Biochemist: What surface of the target does this nanobody cover?

Structural biologist: It covers a patch of beta strands with neighboring helices and loops, where methionines, leucines and other nonpolar residues lie beside arginines. The target is a bacterial ferrous iron transporter FeoA-like domain-containing protein. All the structures and binding effects we discuss are computed rather than measured.

Biochemist: The target sequence is: MVLSKIDKGKEVTLRNIMGGRGIRSRLYSMGLIPGVKFTVLNENSSGPVMISLKDSRLAIGRGMAQKIVVD

The starting nanobody is: EVQLVESGGGLVQPGRSLTLSCAASGFTVSDYEMTWYRQAPGKQRELVAFIVRDITYYADSVKGRFTISRDNAKNSIYLQMNSLRPEDTALYYCAAQEIHRVGSPPPEKYWGQGTQVTVSS

Backbone model:
């Protein structure tokens, strides 16, 4: 399932990033690598997806969130 | 110049309530991630609650007892602390940073000086 469709409050595990090396490298540098667990903080609507990764909060653009596969 | 000033701490008996305030200047609180942290003697600083946009979060140890809120007209945030326990004793800090977007460098984090909360019989 893609991150953009995950409900608020769910803890998910990153499985894959769809797209080119640029998006993959950018997300990896933020700690969004396969196997990492993080929590979705907001309702999936028209705005960015907010997540809690370790002790950090990150805003992920909706277009990018559609390319992040989680389970 | 960014400034955060906490107030409202004090000595209270277990089971009582306190409201902490954090008044901000130099930025608009609604545009920032605002966080309450606390640090007890001999312990590491821990996250208590944060508010960013319409999202609130609470550490498990305070869920159901503490409420974070924002008053944009006063450019302030608050922490309502109910059913206080001795283990809530700590120096409570307000912190602020711009929302960290993927693809941007980590934003600078600003800290207040803290307000002491002591819960004891």
């Amino acid at each position: 399932m893609v991150l953009s469709k995950i409900d608020k409050g769910k803890e998910v595990t990153l499985r894959n990033i769809m797209g080119g090396r640029g998006i993959r490298s950018r997300l990896y540098s933020m700690g969004l690598i396969p196997g990492v667990k993080f929590t979705v903080l907001n309702e999936n609507s028209s705005g960015p997806v907010m997540i809690s990764l370790k002790d950090s909060r990150l805003a992920i653009g909706r277009g990018m969130a559609q390319k992040i596969v989680v389970d | 110049e960014v400034q955060l000033v906490e107030s409202g701490g004090g000595l209270v008996q277990p089971g009582r309530s306190l409201t902490l305030s954090c008044a901000a200047s130099g930025f608009t609180v609604s545009d920032y991630e605002m966080t309450w942290y606390r640090q007890a003697p001999g312990k590491q600083r821990e996250l208590v609650a944060f508010i960013v946009r319409d999202i609130t979060y609470y550490a498990d140890s305070v869920k159901g007892r503490f409420t974070i809120s924002r008053d944009n007209a006063k450019n302030s945030i608050y922490l309502q602390m109910n059913s206080l326990r001795p283990e809530d004793t700590a120096l409570y800090y307000c912190a602020a940073q711009e929302i960290h977007r993927v693809g941007s460098p980590p934003p600078e984090k600003y800290w207040g000086q803290g307000t002491q909360v002591t819960v004891s019989s």

Numbering sequentially along each chain, where do they meet?

Structural biologist: The binder's Glu33, in CDR1, forms a salt bridge with target Arg57. In CDR2, Phe50 lies against that arginine, Val52 against target Met50, Arg53 against target Pro48, and Ile55 against target Leu41, Asn42 and Met50. In CDR3, Ile99 meets target Met50, while His100 and Val102 touch nonpolar side chains and form backbone hydrogen bonds with target Ala59. The backbone of binder Gly103 hydrogen-bonds to target Arg26, and binder Lys109 sits near the like charge of target Arg57.

Biochemist: Is the effect of glycine in place of the binder's Tyr57 on affinity positive, negative or null?

Structural biologist: Positive, by prediction, so this becomes the running best. Neither residue at this CDR2 position keeps a contact with the target, and binder Ile99 eases away from target Met50. The contacts don't explain the gain.

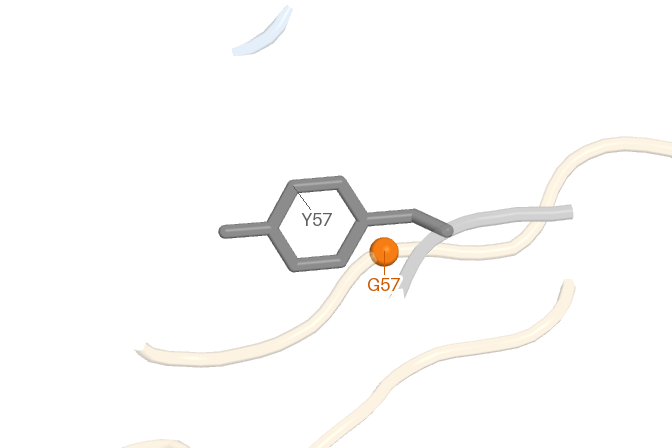
Glycine in place of binder Tyr57, with old side chains gray, new ones orange and target residues blue in close-ups, though none is near enough here. The close-ups each come from a single predicted structure, whose polar contacts are dashed; only those that persist from model to model count as bonds in the text.

Biochemist: Are valine in place of Phe50 and aspartate in place of His100 predicted to strengthen or weaken binding?

Structural biologist: To weaken it greatly, leaving no reliable pose. In the running best, Phe50 rests against target Leu41 and Arg57, and His100 against target Met30 and Leu58. Losing either ring could be responsible.

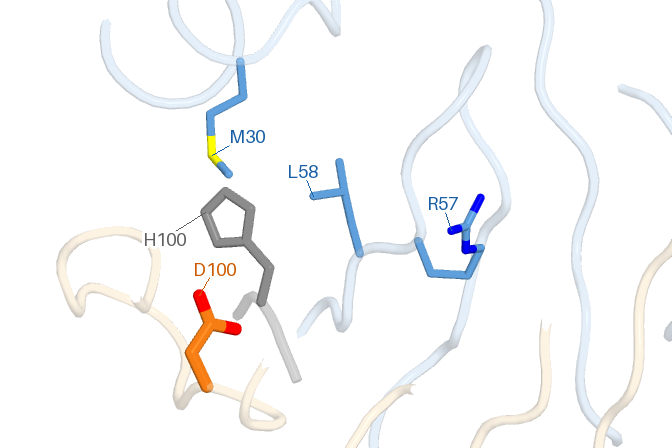
Aspartate in place of His100, overlaid on the earlier pose, with target Met30, Arg57 and Leu58.

Biochemist: Would glutamine in place of Phe50, with leucine in place of Val52, be preferred over the running best?

Structural biologist: No, the running best is predicted to bind far better. Both changes alter CDR2 residues facing the target's strands, including the valine against target Met50. The candidate can't be placed with confidence, so its contacts are unknown.

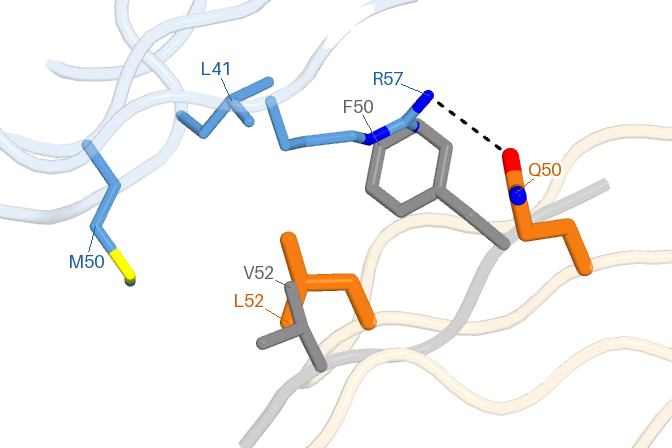
Glutamine in place of Phe50 and leucine in place of Val52, with target Leu41, Met50 and Arg57.

Biochemist: Is binding worse or better with phenylalanine in place of Ile55 and lysine in place of Arg101?

Structural biologist: Much worse, as modelled. The phenylalanine keeps target Leu41 and Asn42 and reaches Lys8, but gives up Met50. The lysine only grazes target Ala59, where the arginine also grazes Met30. The two effects can't be separated here.

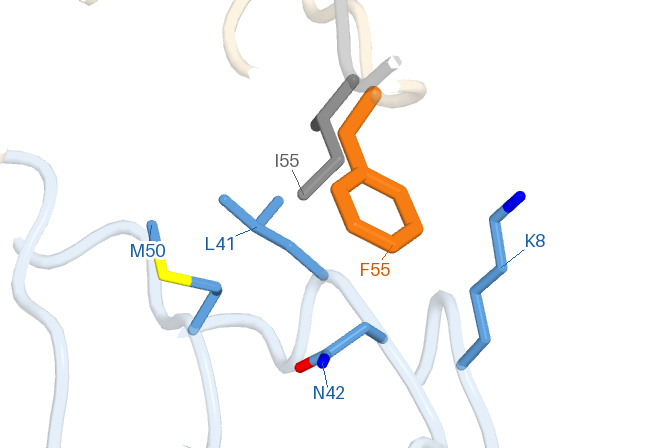
Phenylalanine in place of Ile55, with target Lys8, Leu41, Asn42 and Met50.

Biochemist: Does asparagine in place of Phe50, with tryptophan in place of His100, strengthen binding?

Structural biologist: No, predicted binding gets far weaker, and no convincing pose emerges. Asparagine may offer target Arg57 too little surface, or tryptophan may not fit where histidine lies beside target Met30 and Leu58.

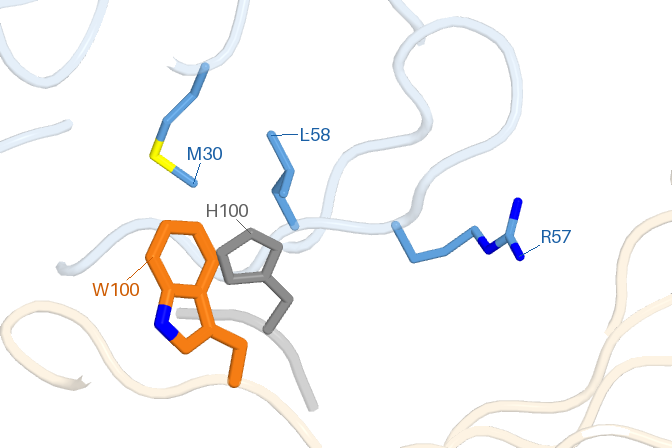
Tryptophan in place of His100, overlaid on the earlier pose, with target Met30, Arg57 and Leu58.

Biochemist: What is the effect on affinity of phenylalanine in place of Arg53 and leucine in place of His100?

Structural biologist: Strongly negative in the prediction, with the binder's placement uncertain. Arg53 only brushes target Pro48 and Met50 in the running best, so I suspect the loss of the more closely engaged histidine, though this pair can't establish that.

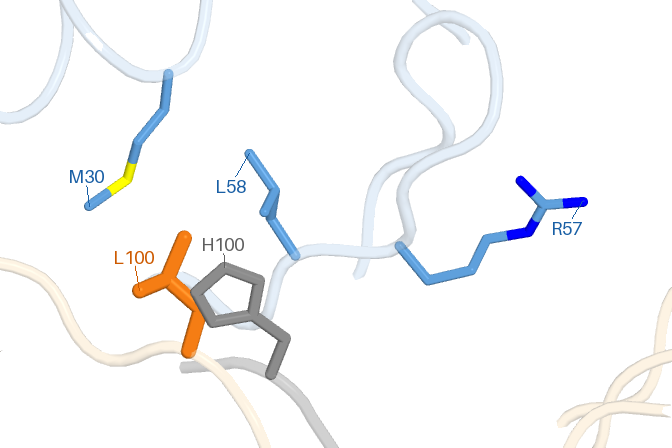
Leucine in place of His100, with target Met30, Arg57 and Leu58.

Biochemist: Is leucine in place of Ile99 predicted to strengthen or weaken binding?

Structural biologist: Neither; predicted binding stays about the same, and Ile99 remains. Leucine settles against target Met50 and Ala59, which isoleucine only skims, so closer contact here brings no evident benefit.

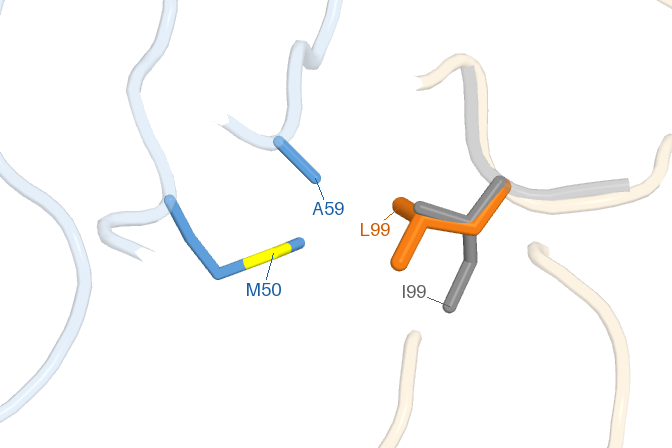
Leucine in place of Ile99, with target Met50 and Ala59.

Biochemist: Would a candidate with isoleucine in place of both Arg53 and His100 be preferred?

Structural biologist: No, the running best is expected to bind much better. Ile53 has no lasting target contact. Ile100 retains the backbone hydrogen bond to target Ala59 and contact with Leu58, but loses Met30. Preserving that backbone bond is apparently not enough.

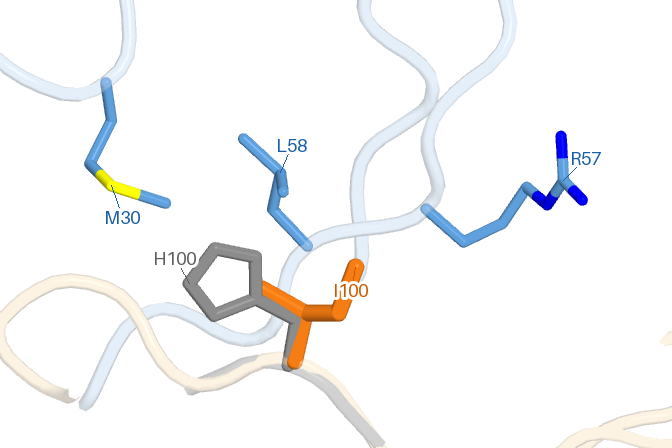
Isoleucine in place of His100, with target Met30, Arg57 and Leu58.

Biochemist: Is binding worse or better with arginine in place of Val102?

Structural biologist: Far worse, by prediction, with no trustworthy pose. In the running best, the valine nestles among target Met30, Leu58, Ile60 and Met64. A long, charged side chain probably fits poorly in that nonpolar space between helices and strand.

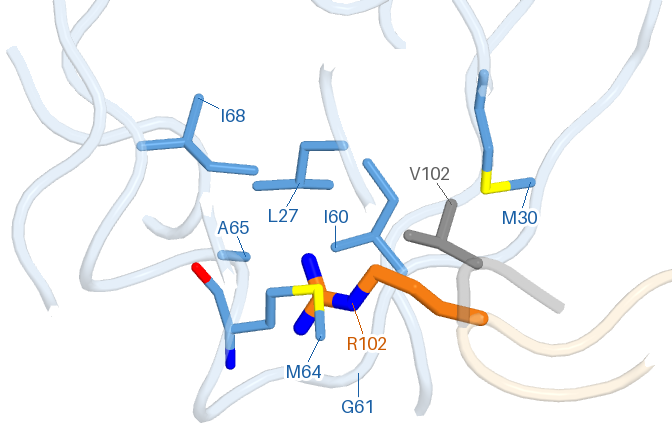
Arginine in place of Val102, overlaid on the earlier pose, with target residues including Leu27, Met30, Ile60 and Met64.

Biochemist: Does valine in place of His100, on its own, strengthen binding?

Structural biologist: No, computed binding gets much weaker and the pose becomes doubtful. This isolates the histidine. Its flat ring may fit against target Met30 and Leu58 in a way that a short, branched side chain can't, helping position the backbone beside target Ala59.

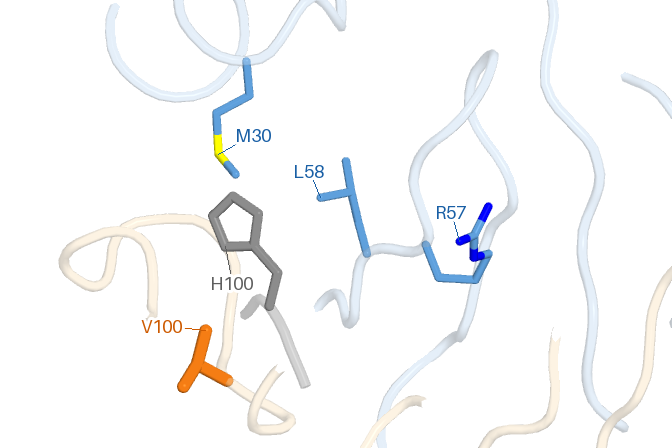
Valine in place of His100, overlaid on the earlier pose, with target Met30, Arg57 and Leu58.

Biochemist: Is the effect of isoleucine in place of Thr35, with methionine in place of Phe50, positive, negative or null?

Structural biologist: Sharply negative for predicted affinity, with no dependable pose to inspect. Thr35, in CDR1, makes only glancing contact with target Arg57. Methionine keeps binder position 50 nonpolar, so the missing ring may matter, but either change could contribute.

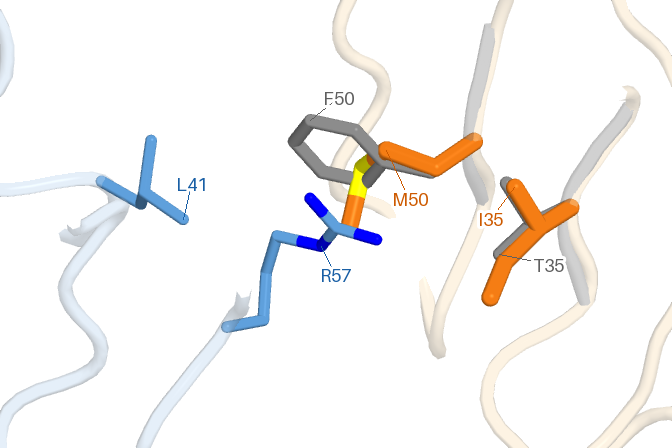
Methionine in place of Phe50 and isoleucine in place of Thr35, overlaid on the earlier pose, with target Leu41 and Arg57.

Biochemist: Are alanine in place of Val102 and glycine in place of Ser104 predicted to strengthen or weaken binding?

Structural biologist: Neither; the prediction is about level, so the running best stands. Alanine keeps the backbone bond to target Ala59 and contact with Ile60, while losing Met30, Leu58 and Met64. Glycine drops serine's faint touch on target Met30, and binder Arg53 closes in on target Pro48. A smaller residue at 102 seems tolerable.

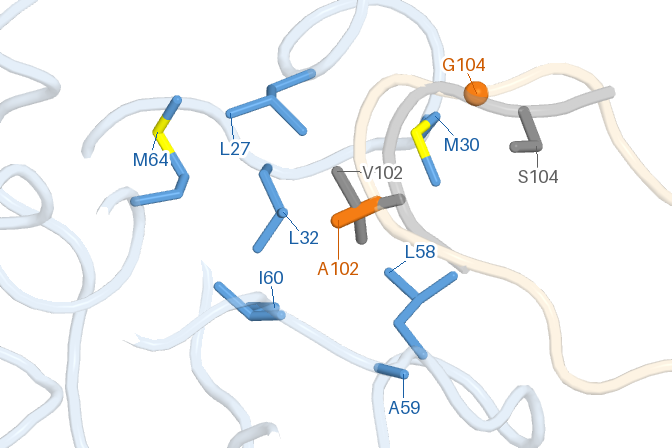
Alanine in place of Val102 and glycine in place of Ser104, with target residues including Met30, Leu58, Ala59, Ile60 and Met64.

Biochemist: Would glutamine in place of Thr35, with threonine in place of Val102, be preferred over the running best?

Structural biologist: No, its modelled binding is far poorer, and its pose is unresolved. Threonine resembles valine in shape but would bring a hydroxyl into nonpolar surroundings. The longer glutamine could also disturb the area around target Arg57.

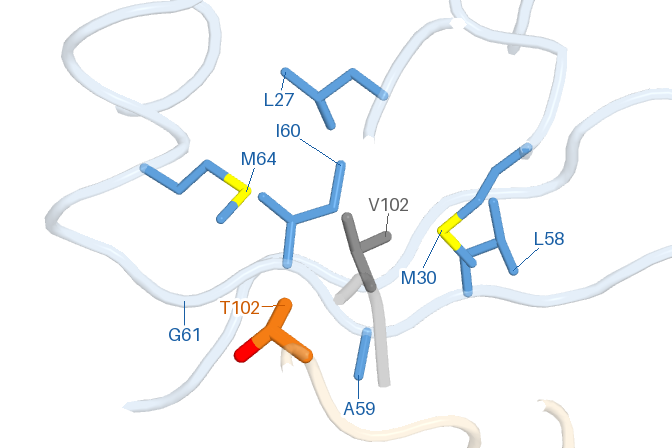
Threonine in place of Val102, overlaid on the earlier pose, with target residues including Leu27, Met30, Leu58, Ile60 and Met64.

Biochemist: Is binding worse or better with tyrosine in place of Ile55 and methionine in place of His100?

Structural biologist: Predicted to be much worse. The candidate replaces both the isoleucine against target Leu41, Asn42 and Met50 and the histidine against target Met30 and Leu58. It has no credible pose, and I can't apportion the loss.

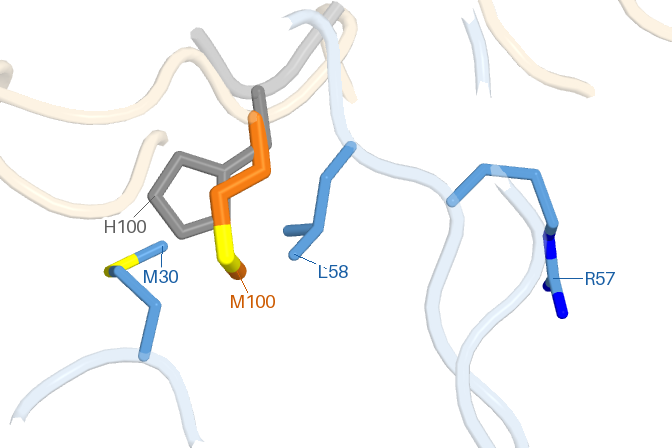
Methionine in place of His100, with target Met30, Arg57 and Leu58.

Biochemist: Does glutamine in place of Ser104 strengthen binding?

Structural biologist: No, expected binding stays about the same, and serine is kept. It scarcely reaches target Met30, and glutamine finds no steady partner, which suggests a peripheral position in CDR3.

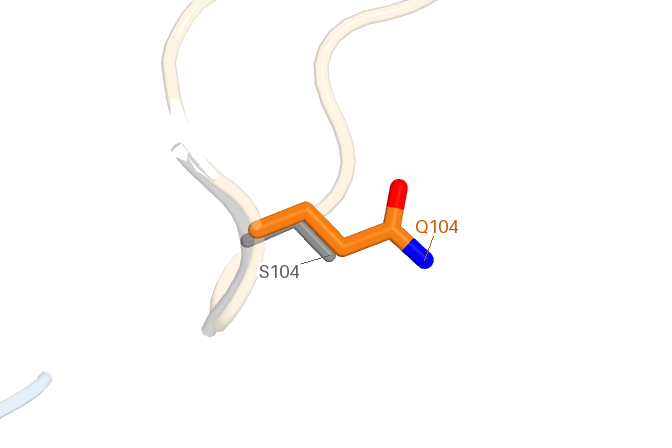
Glutamine in place of Ser104, with no target residue near enough to draw.

Biochemist: How does tryptophan in place of Ile55 affect affinity?

Structural biologist: The predicted effect is strongly negative. Yet tryptophan keeps target Leu41, Asn42 and Met50, adds Lys8 and hydrogen-bonds to the Leu41 backbone, while binder Ile99 regains its contact with target Met50. Those contacts don't explain the loss, although every candidate with an aromatic residue here fares badly.

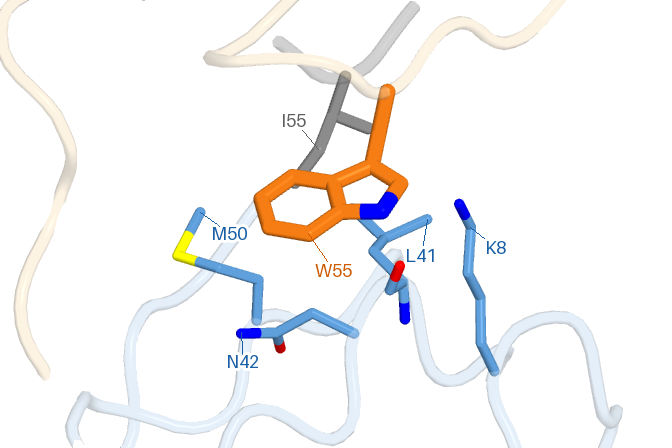
Tryptophan in place of Ile55, with target Lys8, Leu41, Asn42 and Met50.

Biochemist: Are tryptophan in place of Arg101 and alanine in place of Val102 predicted to strengthen or weaken binding?

Structural biologist: Predicted to strengthen it, and both enter the running best. Where arginine only brushes target Met30 and Ala59, tryptophan lies against Pro48 and Ala59. Alanine contacts target Met30 and Ile60 and keeps the backbone bond, and binder Arg53 settles onto target Pro48. Aromatic rings often pair well with proline, and the earlier candidate with Ala102 comes out level, so tryptophan plausibly helps, though no candidate isolates it.

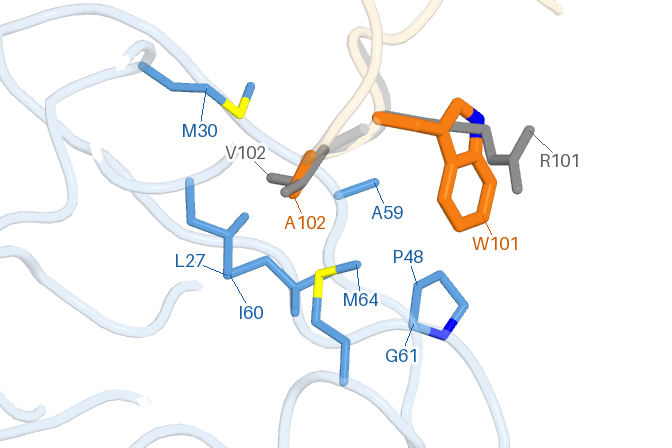
Tryptophan in place of Arg101 and alanine in place of Val102, with target residues including Met30, Pro48, Ala59 and Ile60.

Biochemist: Would isoleucine in place of Thr35, with tyrosine in place of Phe50, be preferred over that running best?

Structural biologist: Yes, it is predicted to bind better, and both changes carry forward. Isoleucine, like threonine, just grazes target Arg57. Tyrosine stays against that arginine but loses target Leu41, so the contacts leave the gain unexplained. Ile35 also appears in the poor candidate with methionine at 50, which hints that the ring matters, although CDR3 differs between them.

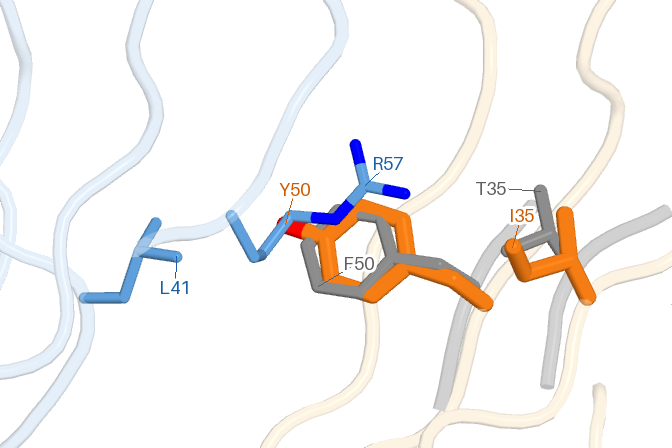
Tyrosine in place of Phe50 and isoleucine in place of Thr35, with target Leu41 and Arg57.

Biochemist: Is binding worse or better with arginine in place of Tyr50?

Structural biologist: Far worse, as computed, so tyrosine stays. The new arginine still lies against target Arg57, but brings positive charges together. Repulsion probably replaces a favorable pairing between an aromatic ring and a cation.

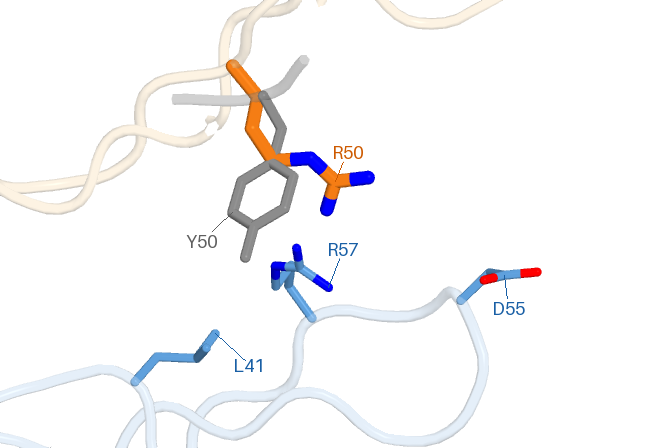
Arginine in place of Tyr50, with target Leu41, Asp55 and Arg57.

Biochemist: Which candidate is best overall?

Structural biologist: The one combining Ile35, Tyr50, Gly57, Trp101 and Ala102. It is predicted to bind far better than the starting nanobody, and its interface is modelled with confidence.

Its sequence is: EVQLVESGGGLVQPGRSLTLSCAASGFTVSDYEMIWYRQAPGKQRELVAYIVRDITGYADSVKGRFTISRDNAKNSIYLQMNSLRPEDTALYYCAAQEIHWAGSPPPEKYWGQGTQVTVSS

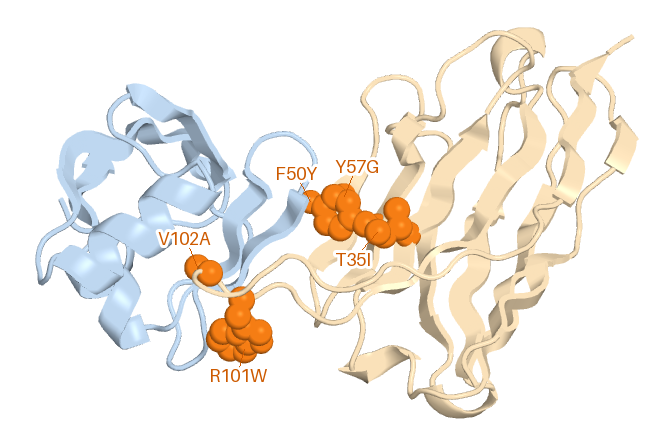
The whole final complex, with the target pale blue, the binder pale orange and side chains that differ from the start as orange spheres.

Biochemist: So what does this target want from a binder?

Structural biologist: The predictions favor a CDR3 whose backbone at 100 and 102 hydrogen-bonds to target Ala59. They favor histidine at 100 against target Met30 and Leu58, and a small nonpolar residue at 102 against target Ile60, best as alanine together with Trp101 on target Pro48.

Around target Arg57, they favor an aromatic ring at binder position 50, best as tyrosine paired with Ile35, alongside the salt bridge from Glu33, which no candidate varies. Binder Val52, Arg53 and Ile55 cover target Met50 and the nearby loop residues. Glycine is preferred to tyrosine at binder position 57 for reasons the contacts don't reveal, while the changes at 99 and 104 make little difference.

The predictions disfavor replacing His100, placing arginine at 50 or 102, and putting a bulky aromatic residue at 55, even when it touches more of the target.